# Designing a minibinder against methyltransferase type 12

The target is methyltransferase type 12 from the Terrabacteria group.

Target sequence: MDHADHVRLLRDGVPTEPGVWADLGSGTGAFTLALADLLGPGATIYSVDRDADALRRQERAMQARFPTTTLHLLVADFTRPLPLPQLDGIVMANSLHFVRDKEPVLRLIRGYLRPGGRLLLVEYDTDHGNRWVPYPLSYDTWEFLAARAGFTATRLLAVHPSRYFHRIYSAASERGEDSARPS

Starting binder sequence: STAERVMRLMRSSGNRREQRRIAREAMATSGADQRAVLRRIVRAAGVSPGRADELVGQLDEADVVDLLEFAAE

Structure prediction before any mutation:
Amino acid sequence: MDHADHVRLLRDGVPTEPGVWADLGSGTGAFTLALADLLGPGATIYSVDRDADALRRQERAMQARFPTTTLHLLVADFTRPLPLPQLDGIVMANSLHFVRDKEPVLRLIRGYLRPGGRLLLVEYDTDHGNRWVPYPLSYDTWEFLAARAGFTATRLLAVHPSRYFHRIYSAASERGEDSARPS
Amino acid sequence: STAERVMRLMRSSGNRREQRRIAREAMATSGADQRAVLRRIVRAAGVSPGRADELVGQLDEADVVDLLEFAAE
Repeated sequence: MDHADHVRLLRDGVPTEPGVWADLGSGTGAFTLALADLLGPGATIYSVDRDADALRRQERAMQARFPTTTLHLLVADFTRPLPLPQLDGIVMANSLHFVRDKEPVLRLIRGYLRPGGRLLLVEYDTDHGNRWVPYPLSYDTWEFLAARAGFTATRLLAVHPSRYFHRIYSAASERGEDSARPS
Repeated sequence: STAERVMRLMRSSGNRREQRRIAREAMATSGADQRAVLRRIVRAAGVSPGRADELVGQLDEADVVDLLEFAAE
């Protein structure tokens, strides 16, 4: 995929105003760059990956193309608690499929979002993994899992063909307001 | 696209058997780094180490998966 493809996958899930976002499992920043393009000047992005070399490559690309975006790099494992502020949105692109037991991680990342904040997911539209993509989830499976993890309003955004595997989809979900009951 | 360019280099090389061997060996080995495996495959296709790093570094994660699947065929 090129930059325009990454932008198209995210476009309908990113609001037209700058905000504070994270990209969890960002790698070399294909979707970090797309997110910066869509959010525009004044946005803040927390980019999280275990691969420090990938993040260094991402930093150079971000400085070259989106120098007005505030970028924070964290070399960390997103399956564990992260030192993140309250976020307006989160992108997880091709990173959730490495997690076998997804629900605890999804509850963790839901906690970083403000009420009404968005999770954007980009994944392969299949429930059958391979060596490289061990725990994928089709859109139908994602819709079910997102609800179990406490997300609402899950919807399909876009699809993109894959030549040698399954098509890729993008989806948006929201952290609803937590219902507080009077004692 | 960089993914199409890499695919053409892999196809045009006379060393497809070695490419397949590297991919399948990595599939049998726990914890293989996808990009590191793909760099080895691209080098086996006759690409210099520096150029392989550049090409693989430009790929997104989906392109890396596509090329690894192709290499194993």

All structures and outcomes described here are computed predictions of the binding interface, not measurements.

## Helix 5 and the nearby loops

The first mutant carries Glu69Asp, in helix 5 of the binder. Glu69 hydrogen-bonds to target Asn130 and rests against target Tyr164. The mutation is predicted to destabilize the complex severely, and no reliable binding mode emerges. Aspartate keeps the charge but loses a methylene, so it may offer the tyrosine ring less nonpolar surface while falling short of Asn130.

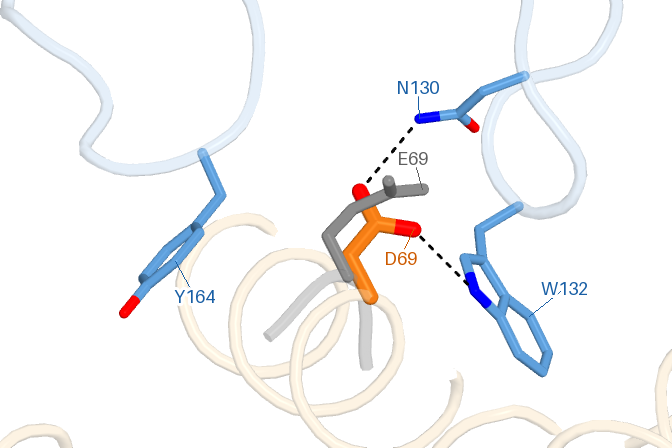
Glu69Asp beside target Asn130, Trp132 and Tyr164, with the old side chain gray, the new one orange and target residues blue. Throughout, dashed lines are the polar contacts of just the one model drawn; some don't hold up in repeat predictions, and the text doesn't count them.

Gly31Ser changes a binder residue in helix 3 that only grazes target Arg131. Predicted binding is essentially unchanged. The serine makes no lasting contact with the target, and the starting design remains the incumbent, the best design so far.

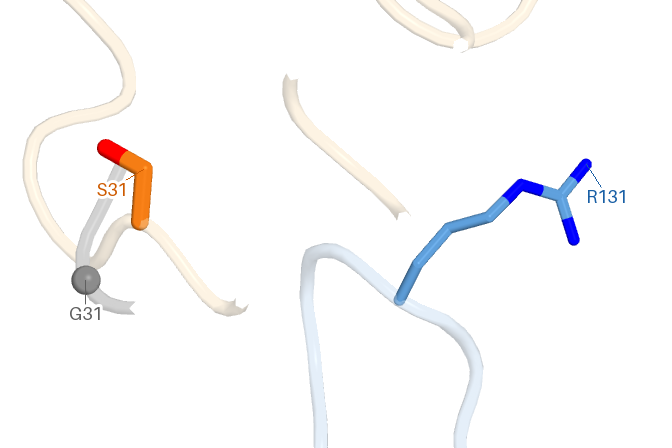
Gly31Ser near target Arg131.

Val65Thr + Asp66Glu alters two neighbors in helix 5. Val65 sits against target Tyr124, Trp132 and Val133, while Asp66 hydrogen-bonds to target Ser162 and the backbone of Arg163 and Tyr164, also leaning on Tyr164. The pair is predicted to weaken binding, and the binder's placement becomes uncertain. Threonine brings a hydroxyl into a hydrophobic patch, and the longer glutamate may overshoot its partners. Either could be responsible.

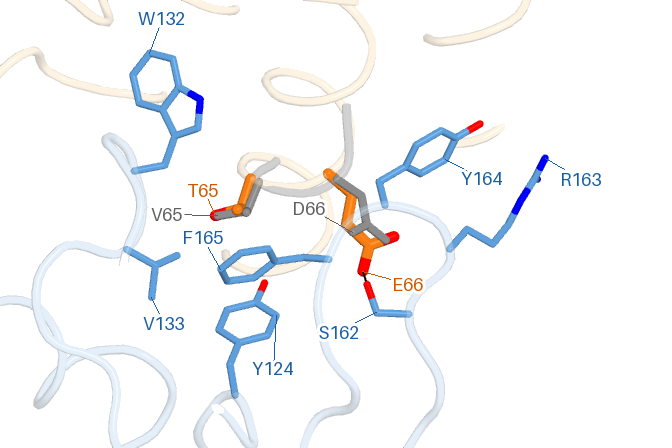
Val65Thr + Asp66Glu among target Tyr124, Trp132, Val133, Ser162, Arg163 and Tyr164.

Next comes Met27Ile + Glu69Leu. Binder Met27, in a loop, lies against target Trp132 and makes a backbone hydrogen bond to target Arg131; Glu69 contacts target Asn130 and Tyr164. This mutant is far inferior by the score and has no dependable docked structure. A branched isoleucine could reshape the loop, and leucine cannot keep the side-chain bond to Asn130, but the two effects cannot be separated.

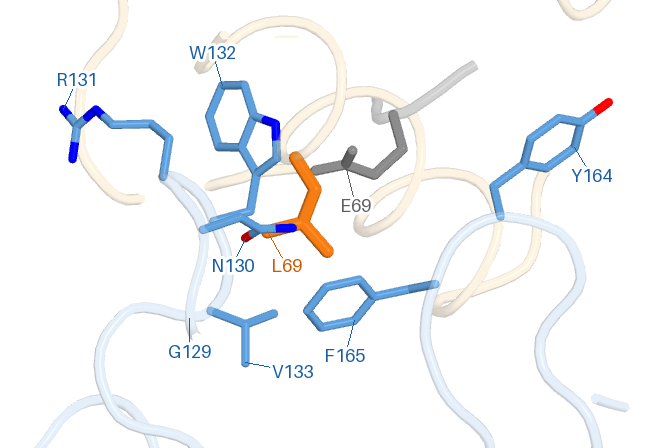
Glu69Leu laid onto the earlier design's pose, near target Asn130, Trp132, Tyr164 and Phe165.

Asp60Glu lengthens the binder residue just before helix 5, which touches target Met1 and His6 and hydrogen-bonds to the histidine. Predicted binding is reduced, with no clear position for the binder. The charge is the same, so the bond to His6 probably depends on the shorter reach of aspartate.

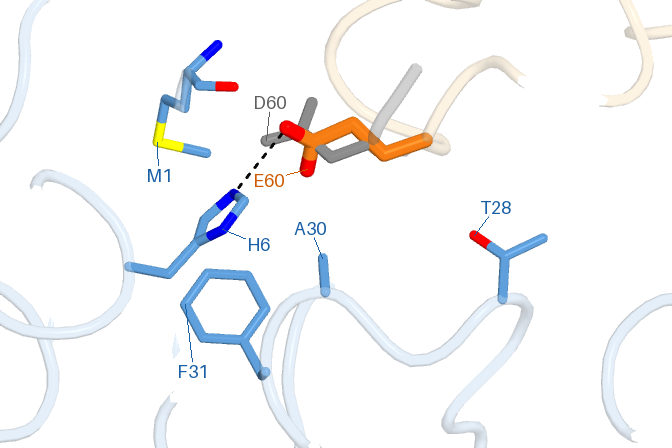
Asp60Glu next to target Met1, His6, Thr28 and Ala30.

Val65Ala trims the binder side chain nestled among target Tyr124, Trp132 and Val133. The change is predicted to weaken binding greatly, and the complex is no longer modelled with confidence. Removing two methyl groups likely leaves this hydrophobic patch underfilled. The starting design is still the incumbent.

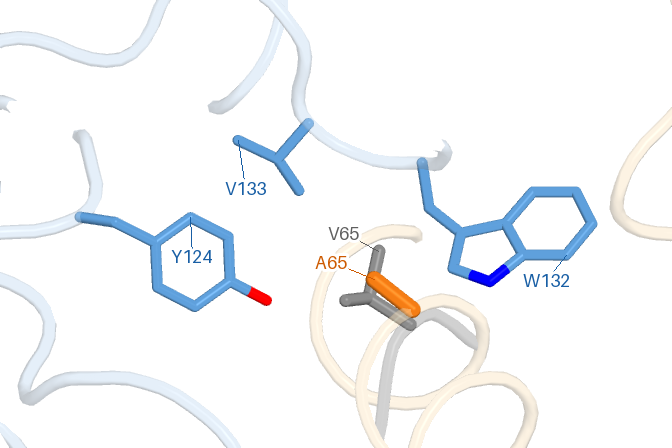
Val65Ala facing target Tyr124, Trp132 and Val133.

## The surface around target Arg131, Trp132 and Tyr164

Thr29Arg + Ala72Glu pairs a loop mutation with one at the end of helix 5. Binder Thr29 makes a backbone hydrogen bond to target Arg131, and Ala72 has no persistent target contact. The pair is predicted to stabilize the complex substantially and becomes the incumbent.

Glu72 forms a salt bridge with Arg131 and both hydrogen-bonds to and lies against Trp132, whereas Arg29 merely brushes target Phe98. The loop's contacts also shift: the backbones of binder Arg24 and Ala26 now bond to Arg131, and Ala28 meets Trp132 as Met27 and Gln34 stop packing there. Binder Arg11 loses its bond to Tyr164. Glu72 is a plausible source of the gain, since its carboxylate suits both a positive arginine and an indole NH, but neither mutation is tested alone.

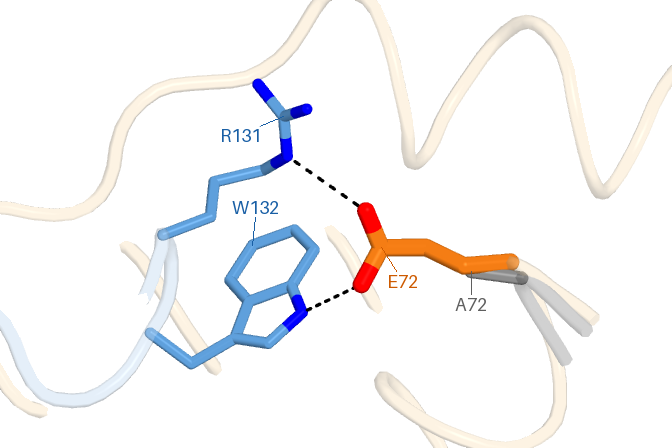
Ala72Glu beside target Arg131 and Trp132.

Glu69Leu now appears by itself, on the new incumbent, where Glu69 hydrogen-bonds to target Asn130 and touches Trp132 and Tyr164. Predicted binding is improved, and the mutation is carried forward.

Leu69 gives up the hydrogen bond and nestles against three target aromatics: Trp132, Tyr164 and Phe165. Binder Val65 also reaches Phe165 and Glu73 gains a hydrogen bond to Tyr164, although Met7 and Phe70 stop packing against that tyrosine, and Glu72 against Trp132. A nonpolar side chain probably suits this aromatic cluster better than a carboxylate. The earlier loss with Leu69 could therefore reflect Met27Ile, the absence of Thr29Arg + Ala72Glu, or both.

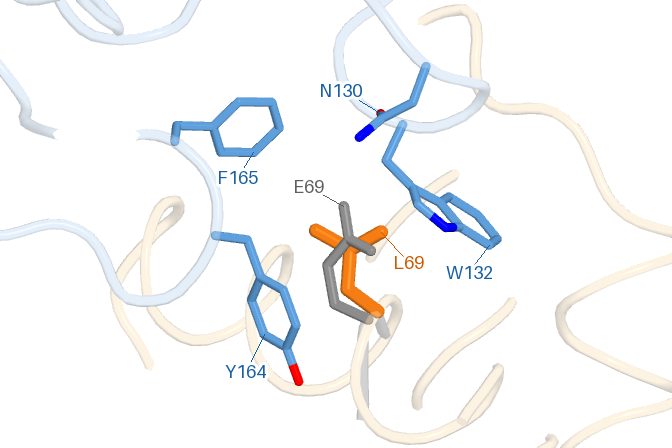
Glu69Leu among target Asn130, Trp132, Tyr164 and Phe165.

## Helix 4, the central loop and both ends of helix 5

Gly57Ser adds a side chain in binder helix 4, where the glycine lightly touches target Thr28 and Arg57. The mutant is about level by the score and is not kept. Ser57 hydrogen-bonds to and rests against target Arg57, but the backbone bond between binder Ala28 and target Arg131 disappears. The gain and loss may cancel.

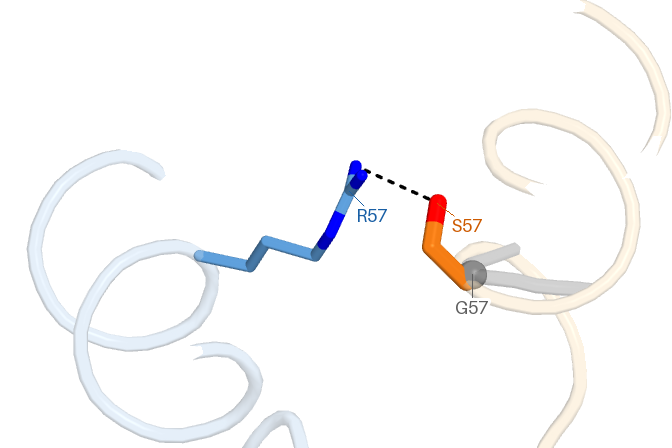
Gly57Ser next to target Arg57.

In Ala62Val + Glu73Lys, the first mutation affects a binder alanine in faint contact with target Met1, Asn94, Tyr124 and Ile168. The second replaces the C-terminal glutamate, which hydrogen-bonds to and leans on target Tyr164. Together they are predicted to destabilize the complex sharply.

Val62 packs against Met1 and Ile168, while Lys73 hardly reaches Tyr164. Binder Arg24, Ala26 and Ala28 all lose their backbone bonds to Arg131, with Met27 bonding there instead. Crowding by the valine and loss of the glutamate's hydrogen bond are both possible causes.

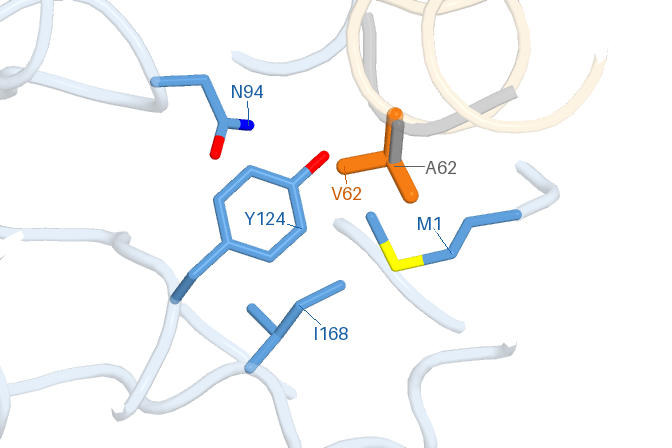
Ala62Val among target Met1, Asn94, Tyr124 and Ile168.

Ala28Pro + Phe70Met changes a binder loop residue that touches target Trp132 and bonds backbone to backbone with Arg131, along with a helix 5 residue that skims target Tyr164. Predicted binding stays about the same. Pro28 keeps the Trp132 contact without the backbone bond, and Met70 is as marginal as the phenylalanine. That bond seems dispensable here, and the incumbent stands.

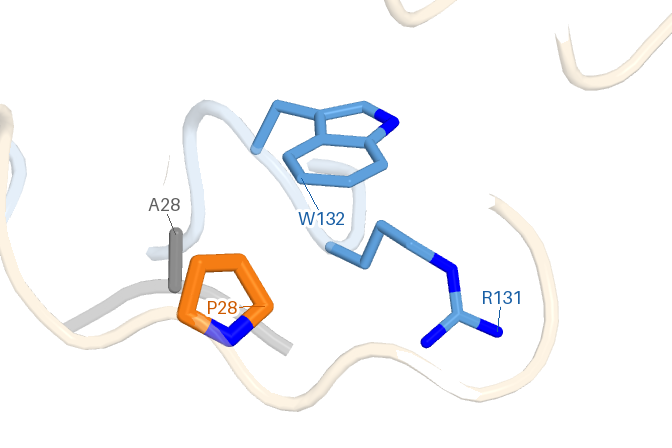
Ala28Pro beside target Arg131 and Trp132.

Glu73Trp puts a large aromatic in place of the binder glutamate that lies against target Tyr164 and hydrogen-bonds to it. The mutant is far inferior by the score. Trp73 finds no steady partner on the target. As with lysine, the bond to Tyr164 is gone, which suggests that this position benefits from a carboxylate that can accept a hydrogen bond.

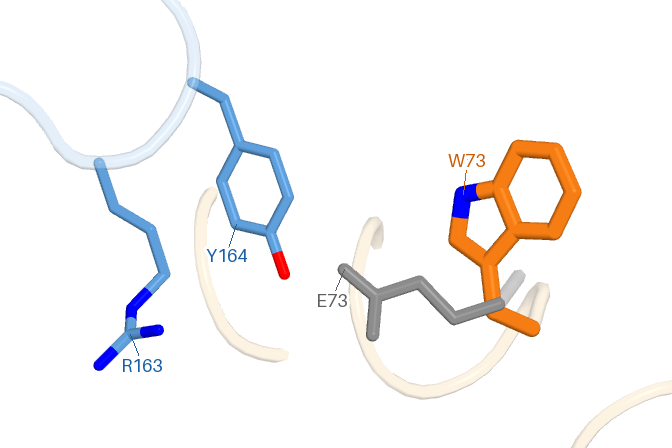
Glu73Trp near target Arg163 and Tyr164.

Asp60Phe revisits binder Asp60, which in the incumbent contacts target Met1 and His6, hydrogen-bonding to the backbone of Met1 and to His6. A large predicted loss of binding follows, and no trustworthy arrangement of the two chains is found. Phenylalanine cannot make those side-chain bonds and is much bulkier. Together with the glutamate result, this points to a site suited to a short polar side chain.

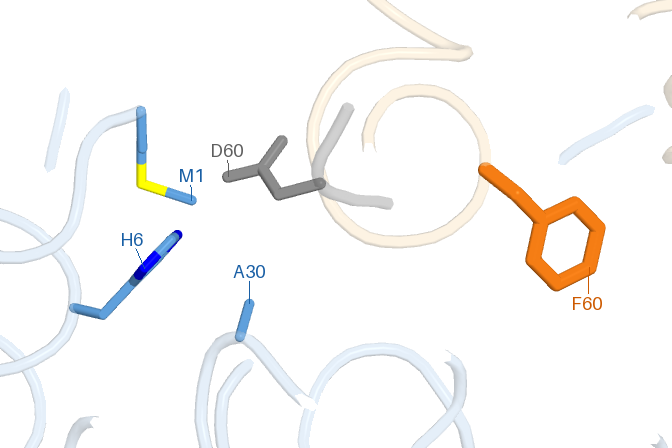
Asp60Phe laid onto the earlier design's pose, near target Met1, His6 and Ala30.

Arg35His + Asp53Asn changes two peripheral binder residues: Arg35 in helix 3 just reaches target Thr28, and Asp53 in helix 4 just reaches target Arg57. Predicted binding is greatly reduced.

His35 has no stable contact, and Asn53 makes a backbone hydrogen bond to Arg57. Elsewhere, binder Ala28 loses its hold on both Arg131 and Trp132, while Gln34 gains contact with Trp132 and Phe70 with Tyr164. These changes do not readily explain so large a drop. Each mutation removes a charge, which might affect the binder's fold or its longer-range electrostatics.

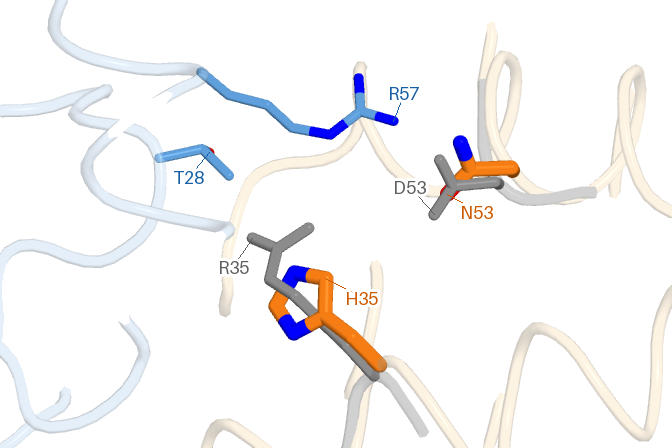
Arg35His + Asp53Asn with target Thr28 and Arg57.

## Contacts with target Arg131, Asn94 and the aromatic cluster

Arg24Lys exchanges one positive residue for another in binder helix 2, where Arg24 makes a backbone hydrogen bond to target Arg131. The mutation is predicted to be roughly neutral and is not retained. Lys24 only grazes Arg131, so this bond appears to contribute little, perhaps because the neighboring loop also holds the arginine.

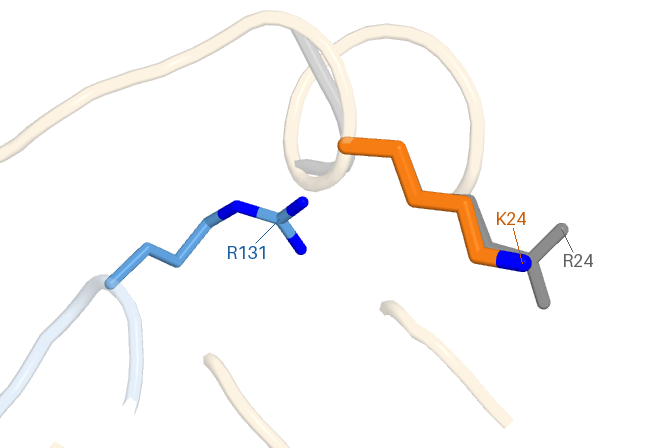
Arg24Lys near target Arg131.

Glu61Phe replaces a binder glutamate early in helix 5 that rests against target Asn94. It is predicted to destabilize the complex markedly, leaving the binding mode unresolved. A rigid, nonpolar ring may fit poorly beside the polar asparagine, though one substitution cannot distinguish a problem of bulk from the loss of charge.

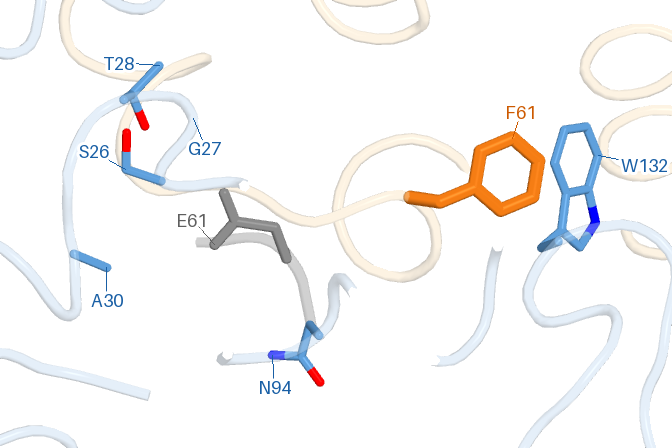
Glu61Phe laid onto the earlier design's pose, near target Ser26, Gly27, Thr28, Asn94 and Trp132.

Ala28Val enlarges the binder loop residue that touches target Trp132 and shares a backbone bond with Arg131. By the score, it is neither clearly superior nor inferior. Like proline, valine keeps the tryptophan contact and loses the bond. Binder Ala23 and Glu72 gain packing against Trp132, while Asp60 loses its packing against target Met1. Position 28 seems to accept several small nonpolar residues, and alanine stays.

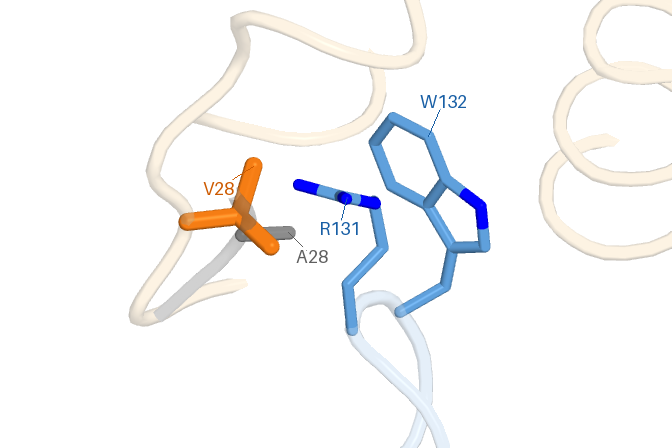
Ala28Val beside target Arg131 and Trp132.

Leu69Phe introduces a ring where the binder's leucine sits against target Trp132, Tyr164 and Phe165. This mutation is predicted to weaken binding considerably.

Phe69 touches all three aromatics and Asn130 as well. However, binder Arg24 and Ala26 lose their backbone bonds to Arg131, Ala26 leaves Trp132, and binder Asp33 comes close to the like-charged target Asp51. New packing by Gln34 and Glu72 does not make up the difference. The larger ring probably shifts the binder, so a residue can touch more of the target and still fit less well.

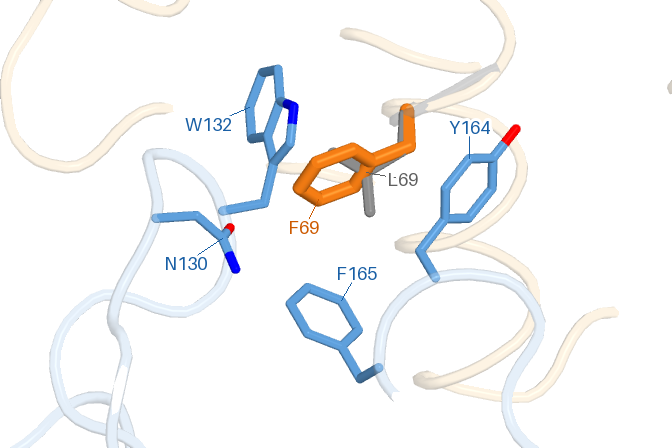
Leu69Phe among target Asn130, Trp132, Tyr164 and Phe165.

## What the target wants from a binder

The best design carries Thr29Arg + Glu69Leu + Ala72Glu. It is far superior to the starting design by the score, and its interface is predicted with confidence.

Final binder sequence: STAERVMRLMRSSGNRREQRRIAREAMARSGADQRAVLRRIVRAAGVSPGRADELVGQLDEADVVDLLLFAEE

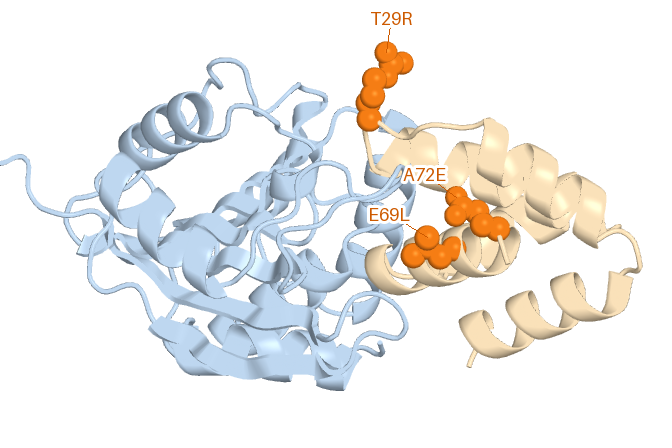
The final complex, with the target pale blue, the binder pale orange and the side chains that differ from the start as orange spheres.

The predictions favor a binder whose helix 5 lays medium-sized aliphatic side chains across target Trp132, Val133, Tyr164 and Phe165. Binder Val65 and Leu69 are the preferred residues tested here, with Leu68 also covering Trp132.

Around this core, the predictions favor well-placed acidic residues. Binder Asp60 holds target Met1 and His6, Glu61 lies against Asn94, and Glu73 bonds to Tyr164. Glu72 pairs with Arg131 and Trp132, although its benefit is seen only together with Arg29. Binder positions 24, 28, 31, 57 and 70 tolerate the substitutions tried, without a clear gain.

The predictions argue against shrinking Val65, placing aspartate at 69, lengthening Asp60, or putting large aromatics at 60, 61, 69 or 73. Val65Thr + Asp66Glu, Met27Ile + Glu69Leu on the starting design, Ala62Val + Glu73Lys and Arg35His + Asp53Asn are disfavored as pairs. Overall, the modelled interface favors snug aliphatic packing against the target's aromatic rings, bordered by carboxylates of the right length.